How does a binder grip a surface where greasy side chains lie beside polar groups and backbone atoms that need hydrogen-bond partners? A nanobody faces this problem on a DUF493 domain-containing protein from Cytophagales, at a site built mostly from strands and a loop.

The target sequence: MKEKFNEAAFKERLEAQTSFPTLYPFKFIVPKKSLAELKALFPNRQLVFKDSSKGNYTSVSFQLMVPNSERILEVYRKAATVEGLIAL

The starting nanobody: QVQLVESGGGLVQAGGSLRLSCAASGFTYPISLMRWYRQAPGKEREWVAAIITSDGSTYYADSVKGRFTISRDNAKNTVYLQMNSLKPEDTAVYYCNVQVFPNPYTSIDYWGQGTQVTVSA

Here is the predicted structure of the unmutated complex.
């Protein structure tokens, strides 16, 4: 069964299209109750927040200078531990 | 139309210095990242240095740390590479690269035509 997120295919696309090191844009959507958990995982980042119009969710974005595709995957894996998080 | 123009290359004796410039023009989006690469004859192109335009953070390949400095003019879309203590192994064509984000999920790279740096023993 194919996984919802195919890391191998994603990594292949990144490596074909990207000259490393690169500035990579991360964007996540989290329930407000999960925001503190997300902040704790990325404590030294300049996070930019934007609330949804109904106020139950927040988008969180930051750019990170990364040396290779594996570092990008590591950030996605780390963020995925946050309850209710959606990666964009 | 987008243009990247490198300048400042030339012939220099080992131990000498050169300053490369890369002037960027015609961009409709703010430049997010400016980088230098180099390619010596018969070798693959390698990364040298990078600067993030939003906060001025700089990054260097190990082979040039302490000898090369990347910097940017805030009033211009121009990036510089100050190359000190030059060695014959620094001989290469040096390429400027910039990265822009037309939207939050898409990056586009642009490459200059390169400038030759030759370091004689």
């Amino acid at each position: 069964m194919k996984e919802k997120f195919n890391e191998a295919a994603f990594k292949e696309r990144l490596e074909a299209q990207t000259s490393f090191p690169t500035l990579y844009p991360f964007k996540f959507i989290v329930p407000k109750k999960s925001l503190a958990e997300l902040k704790a995982l990325f404590p030294n980042r300049q996070l930019v927040f934007k609330d949804s119009s109904k106020g139950n969710y927040t988008s969180v974005s930051f750019q990170l200078m990364v040396p290779n595709s594996e570092r990008i995957l590591e950030v996605y894996r780390k963020a995925a531990t946050v309850e209710g998080l959606i990666a964009l | 139309q987008v243009q990247l123009v490198e300048s400042g290359g030339g012939l220099v004796q080992a131990g000498g210095s050169l300053r490369l410039s890369c002037a960027a023009s015609g961009f409709t989006y703010p430049i997010s990242l400016m980088r230098w690469y180099r390619q010596a004859p018969g070798k693959e192109r390698e990364w040298v240095a990078a600067i993030i335009t939003s906060d001025g953070s700089t990054y260097y390949a190990d082979s040039v740390k302490g000898r090369f400095t990347i910097s940017r003019d805030n009033a211009k879309n121009t990036v510089y590479l100050q190359m000190n203590s030059l060695k014959p192994e620094d001989t290469a064509v040096y390429y400027c690269n910039v990265q822009v984000f037309p939207n939050p999920y898409t990056s586009i790279d642009y490459w200059g035509q390169g400038t030759q740096v030759t370091v004689s023993a």

Residues are numbered sequentially along each chain, without an antibody numbering scheme. The target's loop includes S19, F20 and P21, and its strands present T22, L23, P25, K27, Q63 and M65. Each round makes one or more swaps in the incumbent, the best design so far. All structures, and all verdicts on whether a swap helps, harms or preserves binding, come from computation rather than measurement.

What does N103T do in the binder's CDR3, where the asparagine has no steady contact with the target? Predicted affinity stays about the same, and the swap is dropped. The threonine only grazes target Q63, while binder Y37 gains contact with target S19 and a hydrogen bond to its backbone. These additions bring no clear benefit.

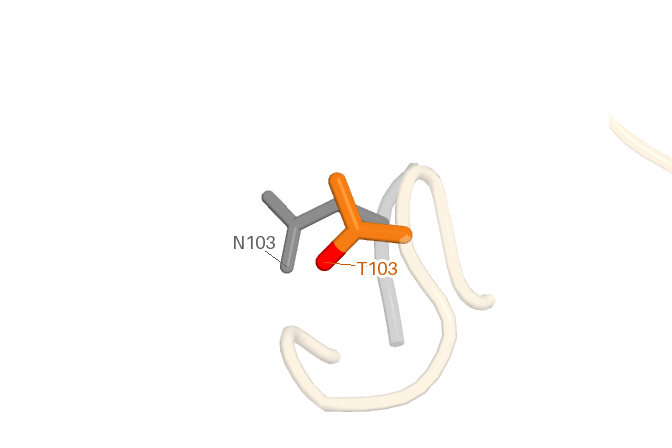
N103T, with the old binder laid onto the new pose, has the old side chain in gray and the new in orange; target residues, blue in close-ups, are too distant to draw here. Dashes in these pictures mark polar contacts in a single prediction; the text follows the consensus of the predictions, so the two can differ.

What happens when L33F, R35L and Y105I come together? In CDR1, L33 rests against target T22, L23 and M65, and R35 hydrogen-bonds to the backbone of target S19 and P21. In CDR3, Y105 hydrogen-bonds to target K27 and lies against K27 and L88. The variant is less likely to bind, by the model, so the incumbent stays. No reliable pose emerges, and with three contact residues changed, none can be blamed alone.

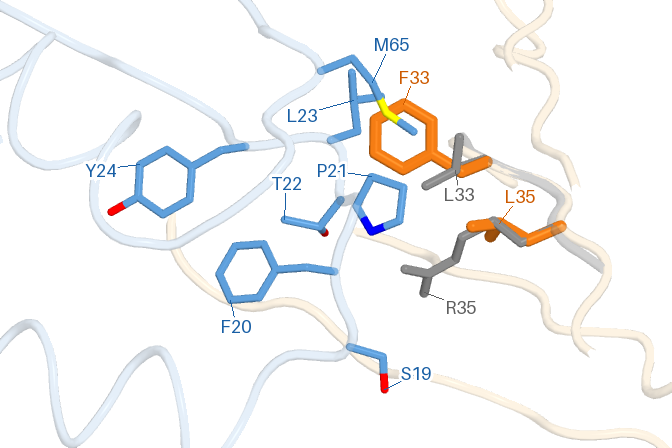
L33F and R35L, with the variant laid onto the earlier design's pose, appear with target S19 through Y24 and M65.

How does the combination S32R, Y59F and Y105F fare? Binder S32 brushes target L23, Y59 in CDR2 leans on target M65, and Y105 meets target K27 and L88. Predicted affinity decreases, and the swaps are discarded. The model cannot place this variant with confidence. It gains a bulky positive charge and loses two hydroxyls, but their effects cannot be separated.

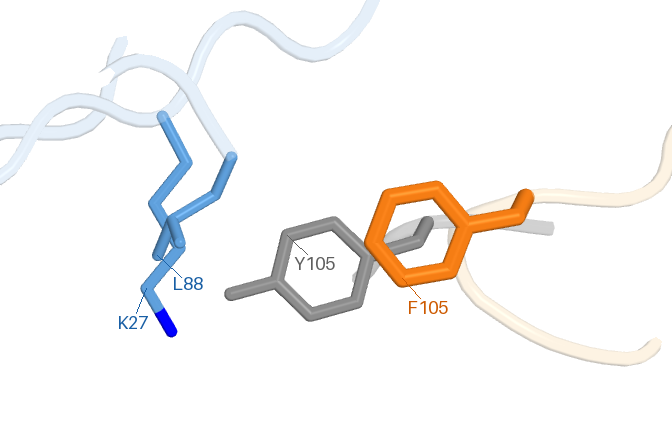
Y105F is shown with target K27 and L88.

What follows from I52V, which shortens a CDR2 residue in faint contact with target L23 and M65? The modelled interface is about as good as before, and isoleucine stays. The valine settles against target M65. Both residues are hydrophobic and branch next to the backbone, which may make them interchangeable in this design.

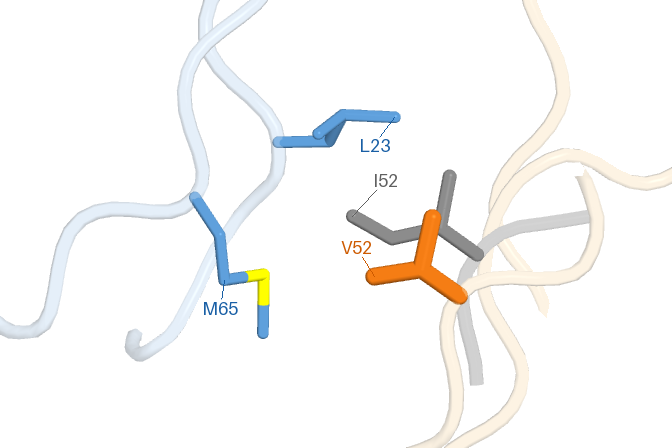
I52V is shown with target L23 and M65.

What if I52Y puts an aromatic ring at that same light contact with target L23 and M65? This swap is expected to reduce affinity and is not kept. There is no dependable pose to inspect, but the space beside these target residues may be too tight for a rigid ring.

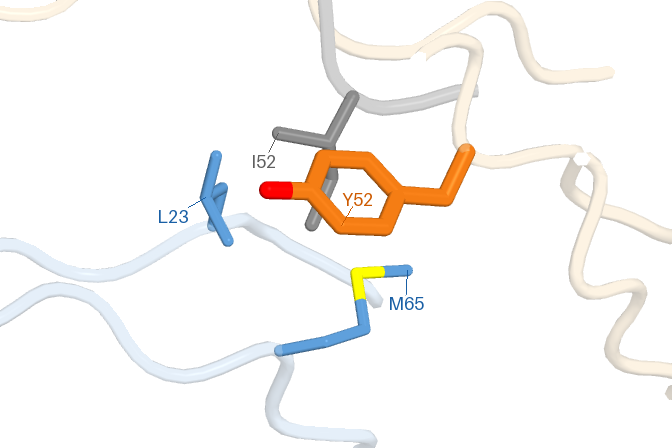
I52Y appears beside target L23 and M65.

And I52M, which offers a flexible chain where isoleucine skims target L23 and M65? Predicted affinity falls, leaving the incumbent in place. The pose is again uncertain. Since methionine is also hydrophobic, the results at this position suggest that a compact, branched shape matters as well as greasiness.

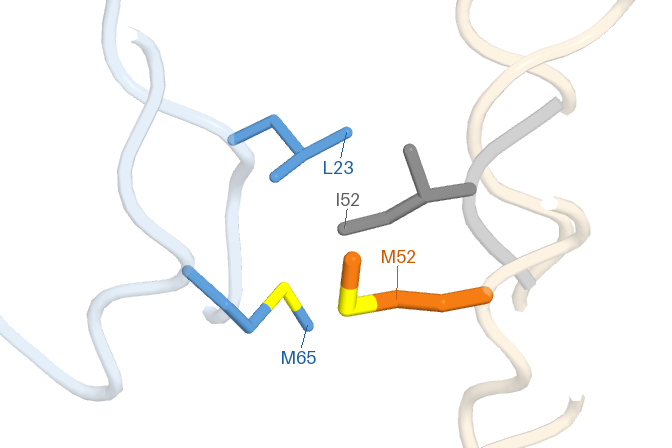
I52M is drawn with target L23 and M65.

How does S32N affect CDR1, where the serine only just reaches target L23? By the model, binding is about as likely as before, so serine remains. The asparagine makes glancing contact with target L23 and Q63. It probably sits too near the rim for its amide to find a useful partner.

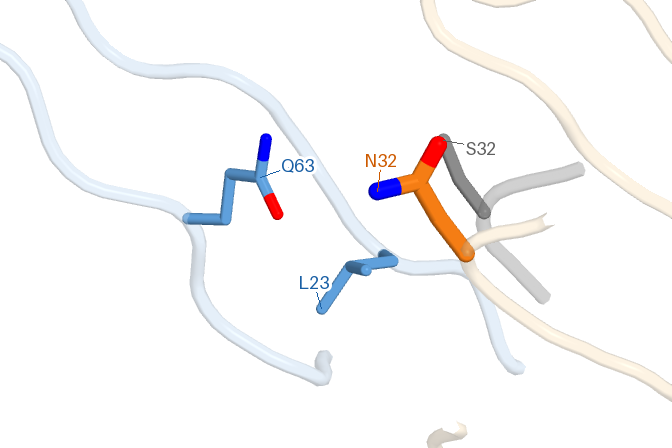
S32N is shown with target L23 and Q63.

What comes of F101Y, which adds a hydroxyl to the CDR3 ring lying on target L23 and P25? Predicted affinity is essentially unchanged, and the incumbent stands. The tyrosine still covers P25, but trades packing against L23 for a hydrogen bond to its backbone. That bond may merely offset the lost packing and the cost of taking a hydroxyl out of water.

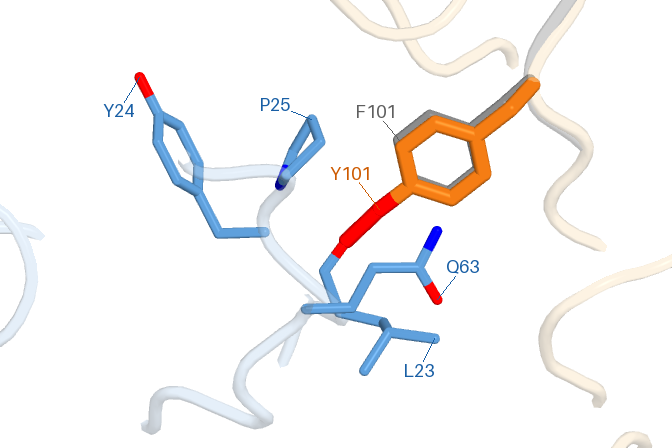
F101Y appears with target L23, Y24, P25 and Q63.

What is the effect of Y105T, given that the tyrosine hydrogen-bonds to target K27 and rests against K27 and L88? The modelled interface improves, and this variant becomes the incumbent. Threonine keeps the packing against K27 without the hydrogen bond or the L88 contact. Elsewhere, binder Y37 gains contact with target S19 and a bond to its backbone. A smaller residue may let the nanobody seat more comfortably, though the same Y37 contacts accompany N103T without benefit, so they cannot fully explain the gain.

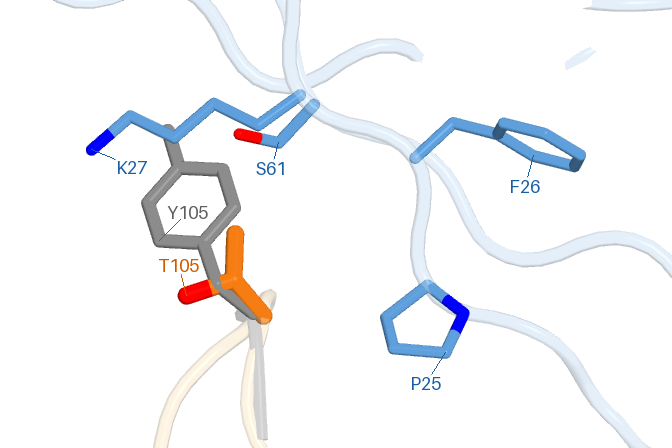
Y105T, with the old binder laid onto the new pose, is shown with target P25, F26, K27 and S61.

How does the new incumbent respond to L33Y, where leucine nestles among target T22, L23 and M65? Predicted affinity decreases sharply, and leucine is retained. The variant has no trustworthy pose. A likely reason is that tyrosine is too bulky for this spot and pushes the surrounding contacts apart.

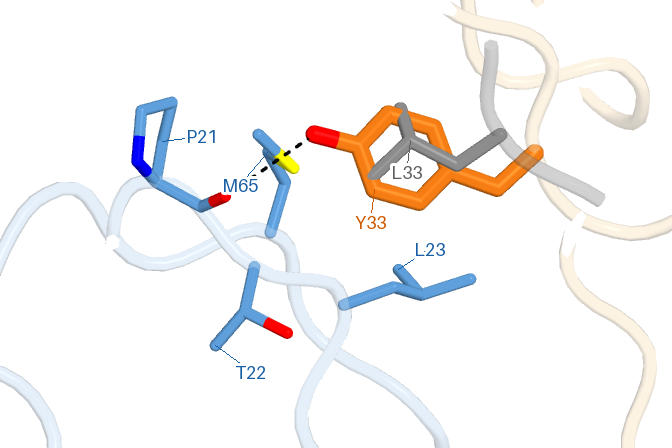
L33Y is drawn with target P21, T22, L23 and M65.

What about R35T, which puts a short polar residue where arginine hydrogen-bonds to the backbone of target S19 and P21? This variant is far less likely to bind, by the model, and is set aside. Its placement is unresolved. Backbone carbonyls suit arginine's hydrogen-bond donors, and threonine probably cannot reach them. The earlier round containing R35L is consistent with this reading.

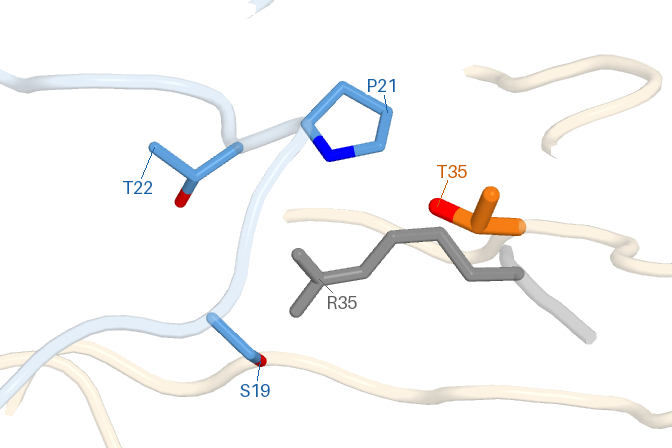
R35T is shown with target S19, P21 and T22.

What does I31P do at a CDR1 position with no lasting target contact? It is expected to enhance affinity, and it joins Y105T in the incumbent. The proline makes no steady contact either, but binder framework residue R45 gains a hydrogen bond to target S19. Proline restricts backbone motion, so it may act indirectly by holding CDR1 in a favorable shape.

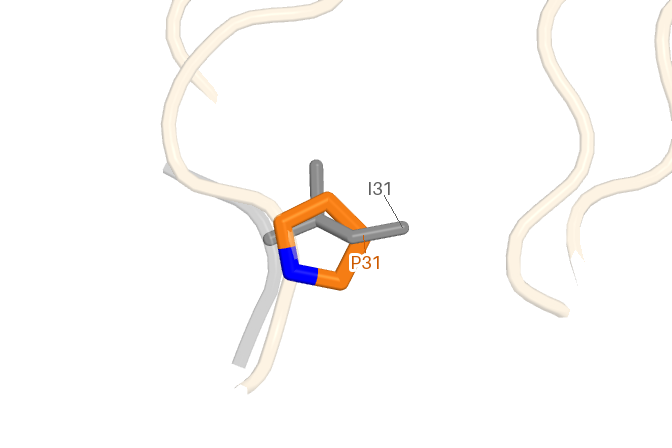
I31P is shown with no target residue near enough to draw.

How does I52V fare in this incumbent, where the isoleucine sits against target M65? The modelled interface deteriorates, and the swap is rejected. Valine only brushes M65, and the bond from binder R45 to target S19 disappears. With isoleucine now making fuller contact, trimming it plausibly costs more than before. A swap that is neutral in one design need not be neutral in another.

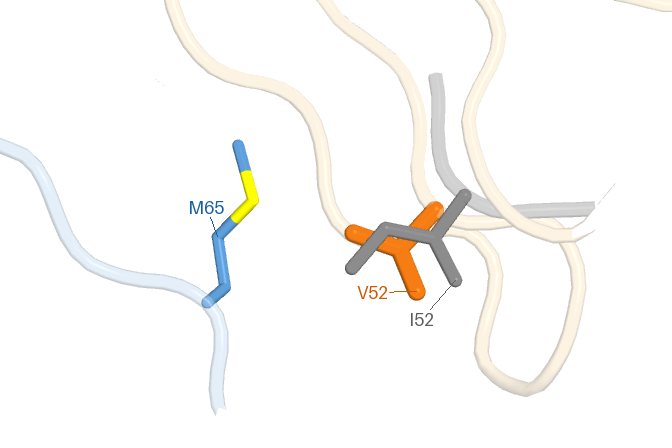
I52V appears beside target M65.

What happens with D109E, which lengthens a CDR3 acid that has no steady target contact? Predicted affinity increases, and the swap is carried forward. Glutamate hydrogen-bonds to both the backbone and the side chain of target S19, so the extra methylene seems to supply the necessary reach. This apparently outweighs some losses: binder L33 no longer rests on target L23, and binder Y37 gives up its packing and backbone bond at S19.

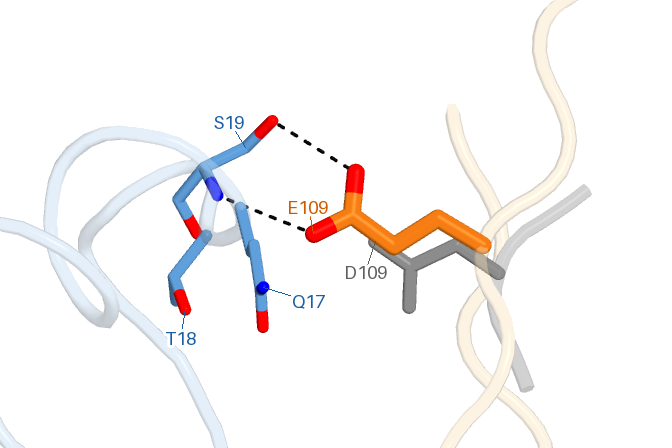
D109E is shown with target Q17, T18 and S19.

What does L33V do, with the leucine now lying against target T22 and M65? It is expected to reduce affinity greatly, so the incumbent holds. No convincing pose is found. Valine may be too short to fill the space. Because the larger tyrosine also fares badly, as does the combination containing phenylalanine, this position seems to need leucine's particular size and shape.

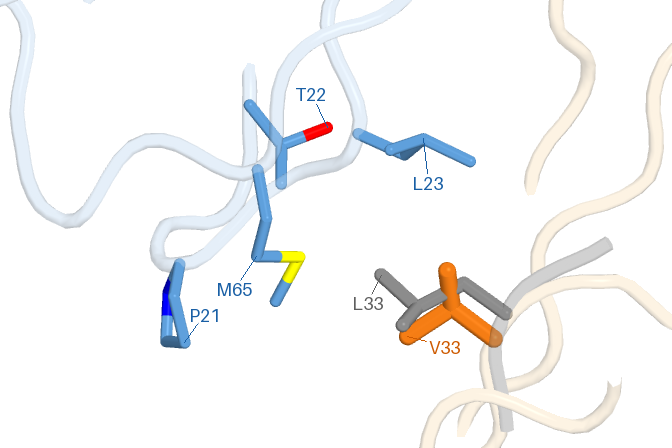
L33V is drawn with target P21, T22, L23 and M65.

What results from D55S in CDR2 together with N103T and S107T in CDR3, when none of the old residues steadily touches the target? The variant is more likely to bind, by the model, and all three swaps are kept. Binder T107 now lies against target P25, while S55 and T103 make no steady contact. Binder L33 and I52 also gain packing against target L23. The added methyl of T107 meeting a proline ring is a plausible cause, but no variant isolates it.

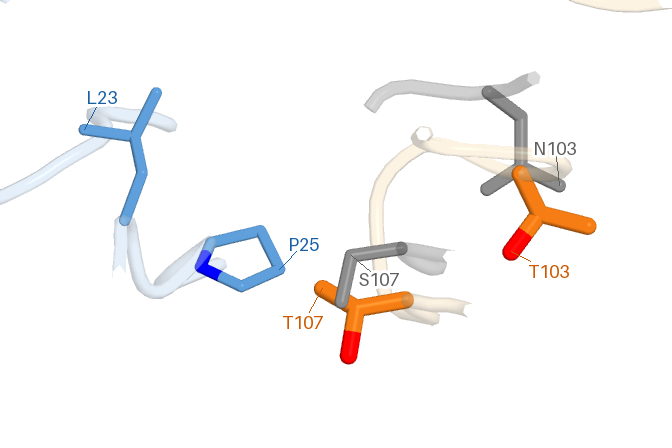
S107T and N103T are shown with target L23 and P25.

The best design overall carries I31P, D55S, N103T, Y105T, S107T and D109E. Its predicted affinity is far better than that of the start, though confidence in its modelled interface is only moderate.

Its sequence: QVQLVESGGGLVQAGGSLRLSCAASGFTYPPSLMRWYRQAPGKEREWVAAIITSSGSTYYADSVKGRFTISRDNAKNTVYLQMNSLKPEDTAVYYCNVQVFPTPTTTIEYWGQGTQVTVSA

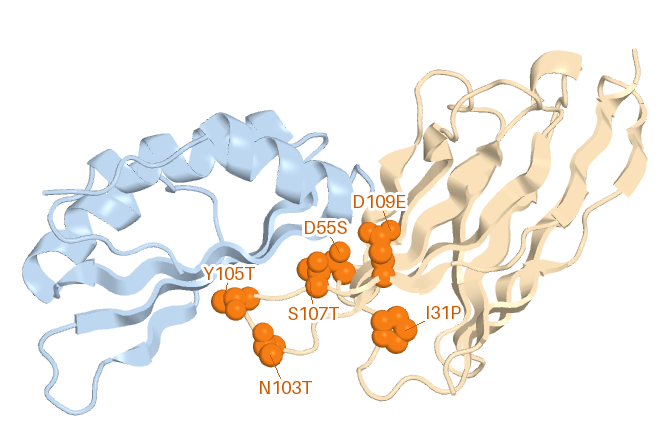
The whole final complex has the target in pale blue, the binder in pale orange and the side chains that differ from the start as orange spheres.

On this target, the predictions favor closely fitted hydrophobic side chains over the strands. That means leucine at binder position 33 against target T22, L23 and M65, isoleucine at 52 beside target L23, and an aromatic ring at 101 over target P25. Threonine suits binder position 105 against target K27, and possibly 107 against P25.

Along the target's loop, they favor polar side chains with reach: arginine at binder position 35 for the backbone of S19 and P21, and glutamate at 109 for S19. Proline at binder position 31 appears to help without steady contact. Binder Y37, W47, Y59 and Q99 complete the modelled interface, but no round tests them. The swaps to avoid, by these predictions, are those that enlarge or shrink binder L33, shorten R35, or replace I52 with a ring, an unbranched chain or, once it is well seated, a smaller residue.